Interviewer: The target is the Coenzyme Q-binding protein COQ10 START domain-containing protein from Gammaproteobacteria.

Target sequence: MTEIIKSAIVPYSAHDMRQLVNNVPAYPEFLKWCEHGYILDSFASGYEAGMLVKIKGIRVDFSTVNTLIDDVDFLAVAMTLSKGPFRRLQGYWRFIHLSELGSKVQLELSYEIKSKMIGRMFAKGFDQVASQLVSDFVRRAGDVYA

Starting minibinder: DKVYKFNVKPDGKYELMEVEYDEETGEYTVAVEDEDGEEYVFSFFYDEDPDREELKELAFKKFEEFLERVK

Modelled complex:
């Protein structure tokens, strides 16, 4: 079981940062390991999104149900596994308002990959790319919002 | 968990390698290999209890639907 807790302070609003995370179809533009991102369903409370991840010659498809949370102090995206070769997967993005133009981005992510079909090389590679998610989105924000 | 090994090419191109059923979650996980030897792994849920031949046909149909989504 892998746990990742990362944060960064950025000169972009909480709303803008959540919008980047919600734009799953754009993930292949800046995440090299993501070949496709797609929205599978939409709800009043959020959406179901999936992606095709390629690592070490193995392509794994999985999806999550993403629930949008609005609070006075922060915006959030709560992610739970819908489909995929994980024993479990859950994530929590938090975008804490610091000013109209600045925010603190936090990610808490935990998962356990089923090992029988995927193998340890994929699992180690996925751990590496997942640990870089916050920095990848911060870099993307600089490209999109600068 | 139940594992079904097929190793067949229903369309002559992609090889359906195996399907695993997770008895705790009810989820089927499928491995398919393309002509270049690269592996695709995806999952689906199904409400009925298919026998082996039904599962083979179902899993490959689900793979075809998945391919249309990513192509």
């Amino acid at each position: 079981m892998t746990e990742i807790i990362k944060s960064a302070i950025v000169p972009y609003s909480a709303h803008d940062m959540r919008q980047l995370v919600n734009n799953v179809p754009a993930y292949p533009e800046f995440l090299k390991w993501c070949e496709h991102g797609y929205i599978l369903d939409s709800f009043a409370s959020g959406y179901e999104a999936g992606m095709l991840v390629k690592i070490k010659g193995i392509r794994v498809d999985f999806s999550t149900v993403n629930t949008l949370i609005d609070d006075v102090d922060f915006l959030a995206v709560a992610m739970t596994l819908s489909k995929g070769p994980f024993r479990r997967l859950q994530g929590y993005w938090r975008f804490i308002h610091l000013s109209e133009l600045g925010s603190k981005v936090q990610l808490e992510l935990s998962y356990e990959i089923k090992s029988k079909m995927i193998g340890r090389m994929f699992a180690k590679g996925f751990d590496q790319v997942a640990s870089q998610l916050v920095s990848d989105f911060v870099r993307r924000a600089g490209d999109v919002y600068a | 968990d139940k594992v079904y090994k097929f190793n067949v090419k229903p369309d002559g191109k992609y090889e359906l390698m195996e399907v695993e059923y997770d008895e705790e979650t009810g989820e089927y996980t499928v491995a398919v290999e393309d002509e270049d030897g690269e592996e695709y792994v995806f999952s689906f849920f199904y409400d009925e209890d298919p026998d082996r031949e039904e599962l083979k046909e179902l899993a490959f149909k689900k793979f075809e639907e998945f391919l249309e989504r990513v192509k």

Every structure and binding effect here is predicted, not measured.

In the first trial, does binding go down after the binder edits E27Y/V70R?

Designer: Yes, predicted binding goes down. Binder E27 has a salt bridge to target K114 and a hydrogen bond to the G84 backbone, while V70 rests against target H36 and L52. The variant has no reliable placement, so I cannot tell which edit hurts.

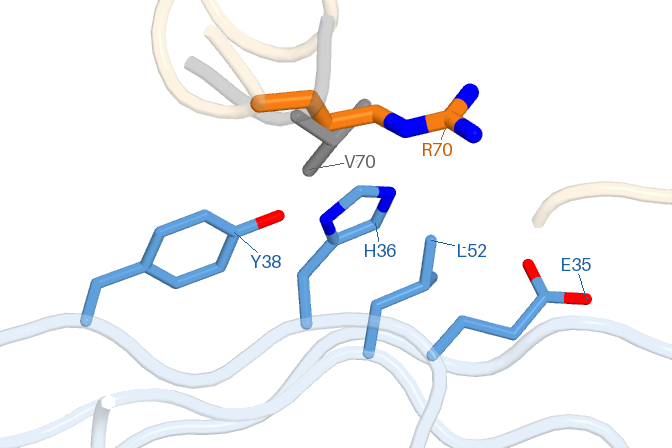
V70R is shown with the old side chain gray, the new one orange, and target E35, H36, Y38 and L52 blue. Throughout, dashed lines are the polar contacts of just the one model drawn; the discussion ignores those that don't recur across predictions.

Interviewer: Suppose F45E/R69K were present. Would this be a poorer binder?

Designer: Yes, a poorer one is predicted. E45 still touches target K83. K69 keeps arginine's contacts with target Y38 and D61 but loses L40. Binder D22 gains packing against target K114, while E27 loses its hydrogen bond. Smaller side chains may cover the surface less well, though neither edit is isolated.

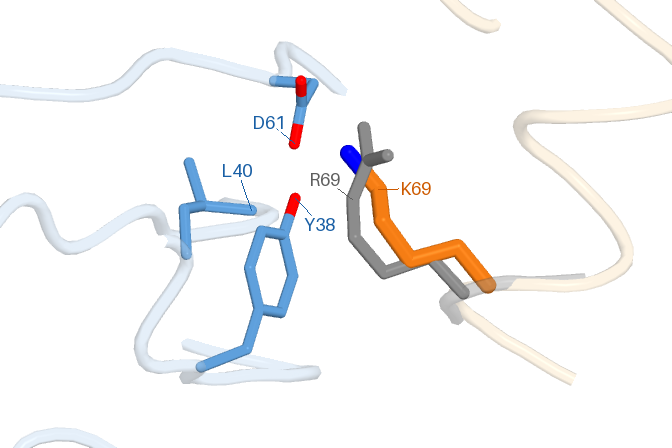
R69K is shown with target Y38, L40 and D61.

Interviewer: Does E20I hold the target more firmly than the incumbent, our best design so far?

Designer: No, about as firmly in the prediction. This second-strand glutamate only grazes target K116 and M117. Isoleucine settles against M117, but that nonpolar contact brings no clear benefit.

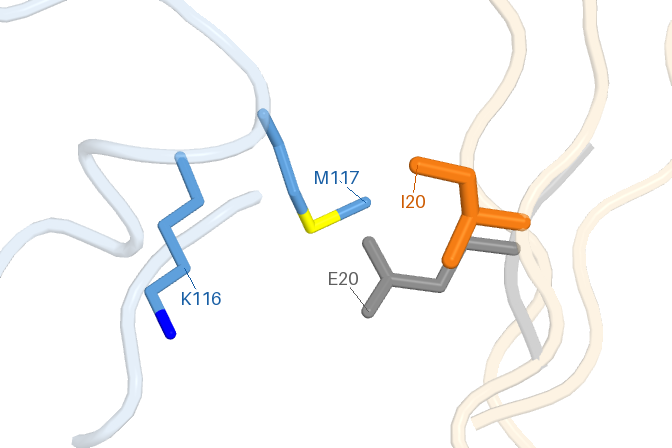
E20I is shown with target K116 and M117.

Interviewer: After E38K, does binding drop?

Designer: No, predicted binding stays level. E38, on the binder's fourth strand, forms salt bridges with target K54 and R59, whereas lysine merely lies against R59. A new bridge from binder D22 to target R87 may compensate.

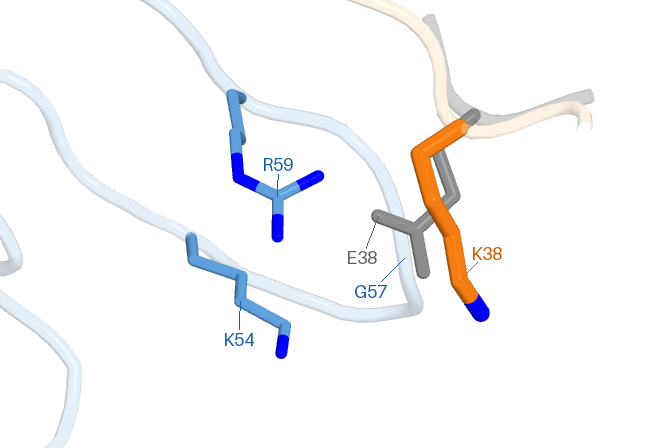
E38K is shown with target K54, G57 and R59.

Interviewer: Suppose it were E38Q. Would the binder be poorer?

Designer: No, it is predicted to be about as good. Hydrogen bonds to target K54 and R59 replace the salt bridges, suggesting that the negative charge is dispensable here.

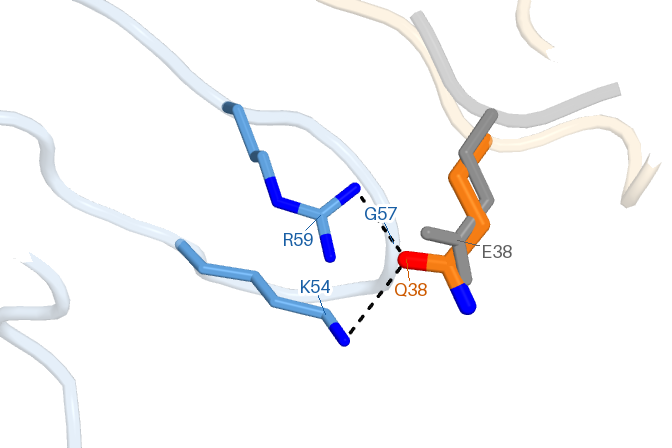
E38Q is shown with target K54, G57 and R59.

Interviewer: Does D22E leave the target more firmly bound?

Designer: No, the modelled grip is much the same. The longer acid loses the salt bridge to target K114 and only brushes it, so that bridge seems to contribute little.

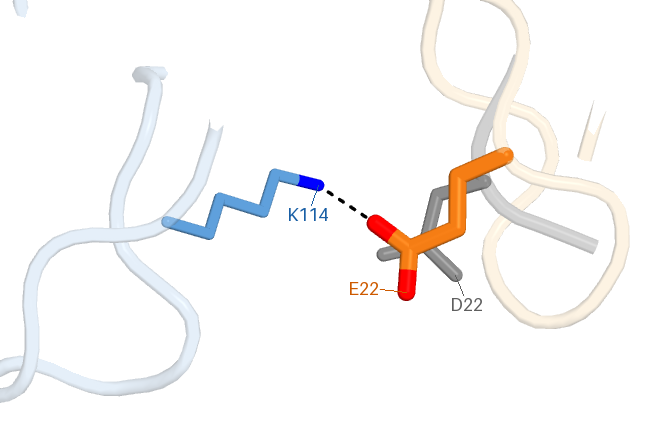
D22E is shown with target K114.

Interviewer: Does binding fall with D22Q/E38M?

Designer: Yes, it is predicted to fall. The acids that pair with target K114, K54 and R59 both become neutral, and no dependable bound arrangement emerges. Losing both charges may matter, but so might either new side chain.

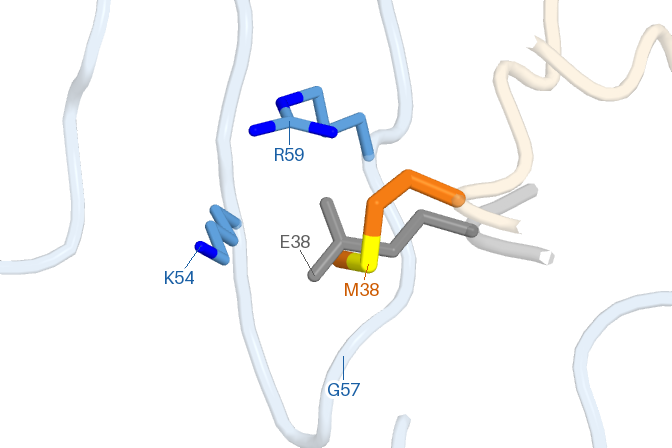
E38M is shown with target K54, G57 and R59.

Interviewer: Would F42R make a poorer binder?

Designer: Yes, a far poorer one by prediction, with no trustworthy placement. F42 hardly touches target D61, so its contacts don't explain this. Perhaps the ring supports the binder's own fold, where a charge would fit badly.

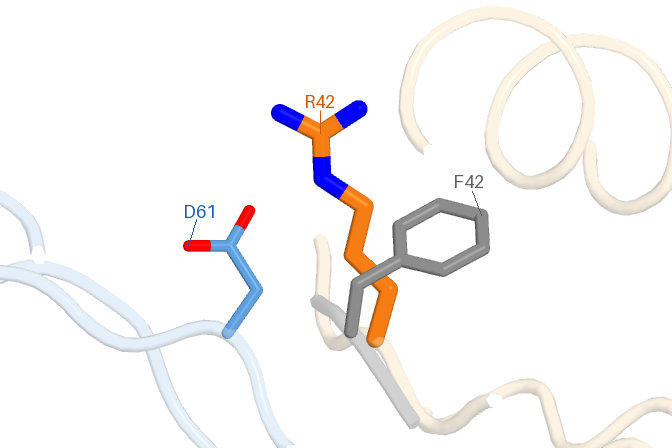
F42R is shown with target D61.

Interviewer: Does D22E/V70I bind more firmly than the incumbent?

Designer: No, its expected hold is similar, so the starting design remains the incumbent. This time E22 keeps the bridge to target K114. On the binder's helix, I70 preserves the packing and backbone hydrogen bond with target H36 but loses L52.

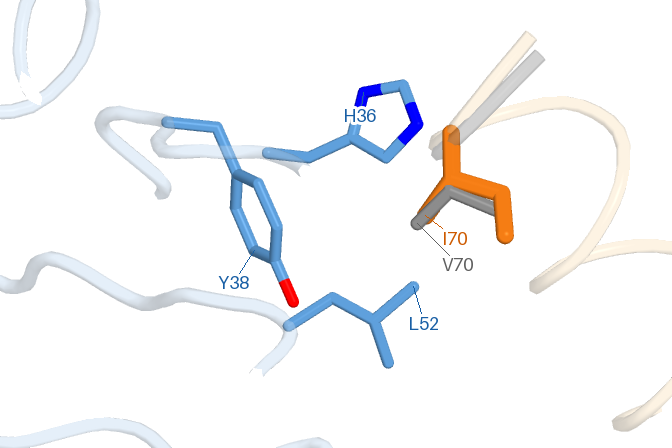
V70I is shown with target H36, Y38 and L52.

Interviewer: After A31L/E39Y, does binding go down?

Designer: No, predicted binding goes up, and both edits carry forward. L31 touches target M117, as alanine does. Y39 keeps the backbone pairing with target R59, extends it to G57 and leans on I58. Binder E38 also gains contact with G57. Longer strand pairing and more nonpolar coverage may help, but the credit cannot be divided.

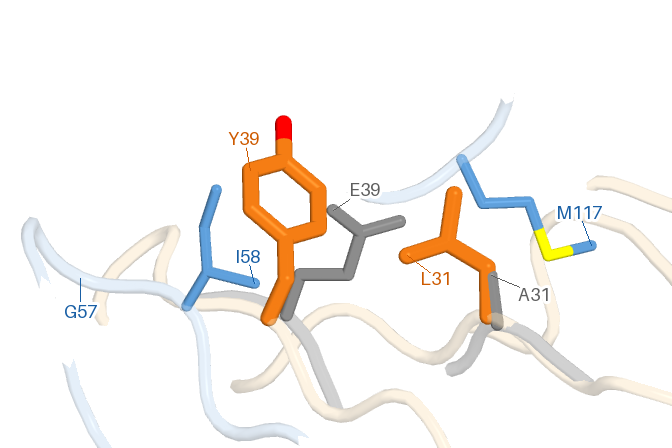
A31L/E39Y is shown with target G57, I58 and M117.

Interviewer: Suppose E27M were added. Would the binder be poorer?

Designer: No, it is predicted to be better and becomes the incumbent. This third-strand position trades its polar links to target K114 and G84 for packing against K83 and G84. Flexible methionine plausibly suits lysine's hydrocarbon stem and the exposed glycine. Binder R69 also regains its starting salt bridge to target D61.

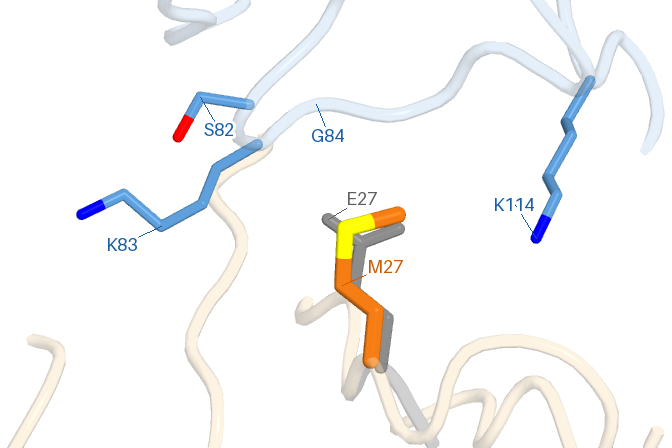
E27M is shown with target S82, K83, G84 and K114.

Interviewer: Does M27W hold the target more firmly?

Designer: No, far less firmly in the prediction, so methionine stays. Tryptophan touches target K83 but loses G84. Binder F45 also loses K83, and R69 loses target Y38 and D61. The rigid ring may be shifting the wider interface.

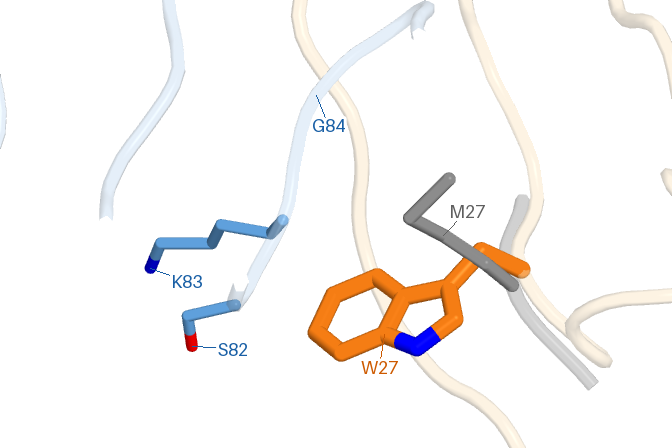
M27W is shown with target S82, K83 and G84.

Interviewer: Does binding decline after E38Q/F45W?

Designer: Yes, computed binding declines. Q38 hydrogen-bonds to target R59 but gives up the salt bridges and the G57 contact. W45 keeps target K83 and adds a hydrogen bond to the S82 backbone. The starting design tolerates E38Q, which casts suspicion on tryptophan, but the background has changed.

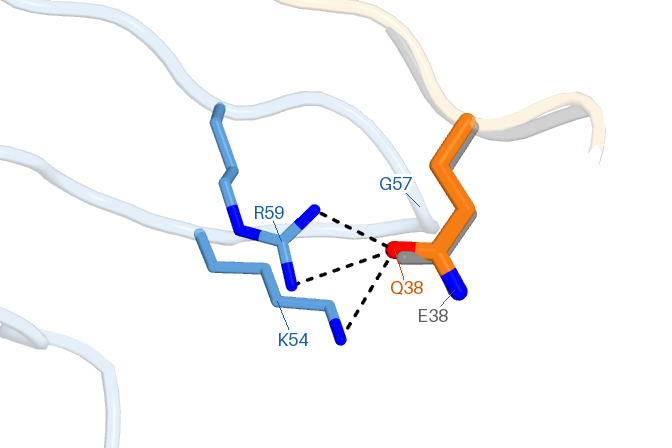
E38Q is shown with target K54, G57 and R59.

Interviewer: Suppose E38Q/V41D were present. Would that be poorer?

Designer: Yes, far poorer by prediction, with no credible bound arrangement. Binder V41 pairs its backbone with target R59 and D61 and nestles among V60, P85 and I118. Burying an acid there is probably costly, although this trial also removes E38's salt bridges.

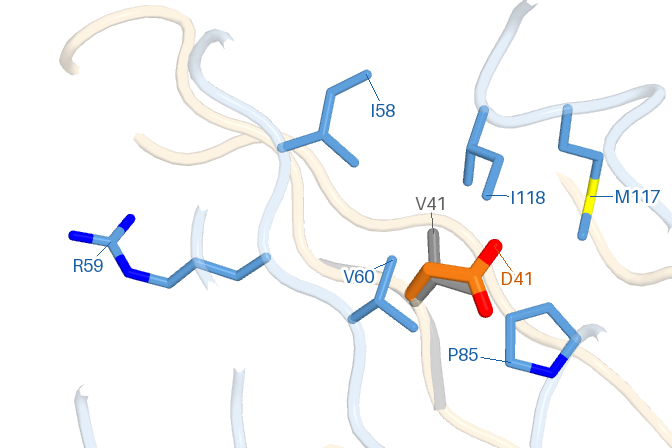
V41D is shown with target I58, R59, V60, P85, M117 and I118.

Interviewer: Does Y40W/K71S bind more firmly than the incumbent?

Designer: Yes, it is predicted to bind more firmly, and both edits are kept. W40 lies against target R59, as tyrosine does, and its broader ring may cover the arginine better. Neither residue at binder position 71 contacts the target steadily, so the contacts don't settle the cause.

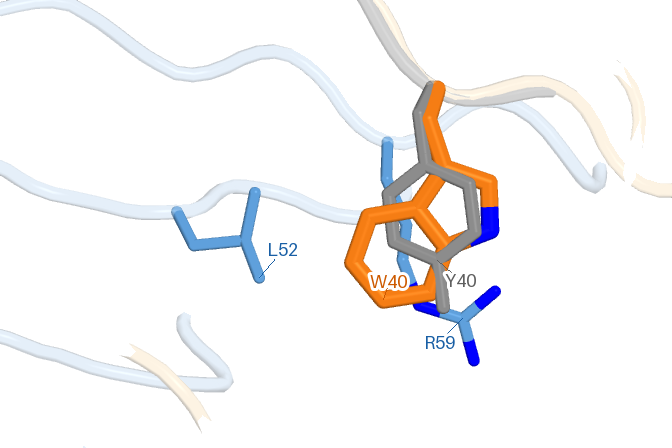
Y40W is shown with target L52 and R59.

Interviewer: After F66L, does binding go down?

Designer: No, predicted binding rises, and the edit is kept. On the helix, leucine retains target D61 but releases L52, which binder W40 now reaches. The smaller side chain may make room for tryptophan. The gain comes despite binder T29 losing target M117 and binder V41 losing target V60.

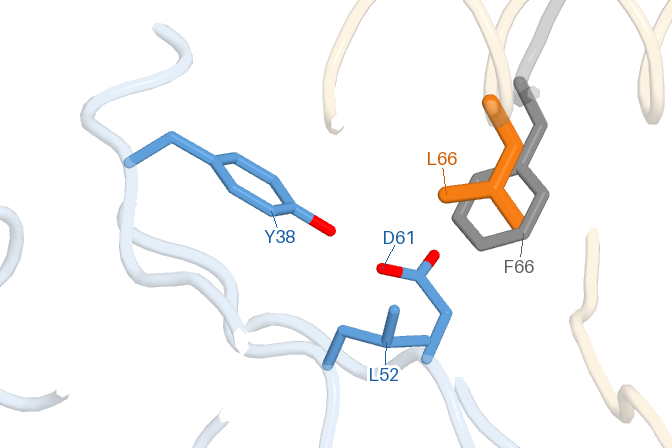
F66L is shown with target Y38, L52 and D61.

Interviewer: Which design is best overall?

Designer: The one carrying E27M/A31L/E39Y/Y40W/F66L/K71S. It is predicted to bind far better than the start, with a confidently modelled interface.

Final sequence: DKVYKFNVKPDGKYELMEVEYDEETGMYTVLVEDEDGEYWVFSFFYDEDPDREELKELAFKKFEELLERVS

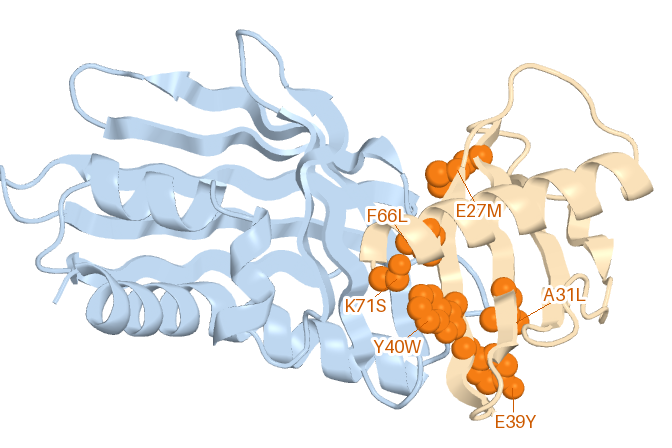
The final complex is shown with the target pale blue, the binder pale orange and the changed side chains as orange spheres.

Interviewer: What does this target want from a binder?

Designer: The predictions favor a strand whose positions 39 and 41 pair with the backbone of target G57, R59 and D61. The best version has aromatics at 39 and 40 and a compact nonpolar valine at 41, facing target P85 and I118.

Around that strand, they favor flexible methionine at binder 27 against target K83 and G84, and leucine at 66 alongside W40. Binder L31 covers target M117, F45 meets target K83, R69 spans target Y38, L40 and D61, and V70 meets target H36, though none of these is tested alone. The acids at binder 20, 22 and 38 each tolerate some change.

The predictions disfavor tryptophan at 27 and arginine at 42. With less certainty about the cause, they also disfavor combinations that put charge at 41, 45 or 70, enlarge 45, or neutralize 22 and 38 together.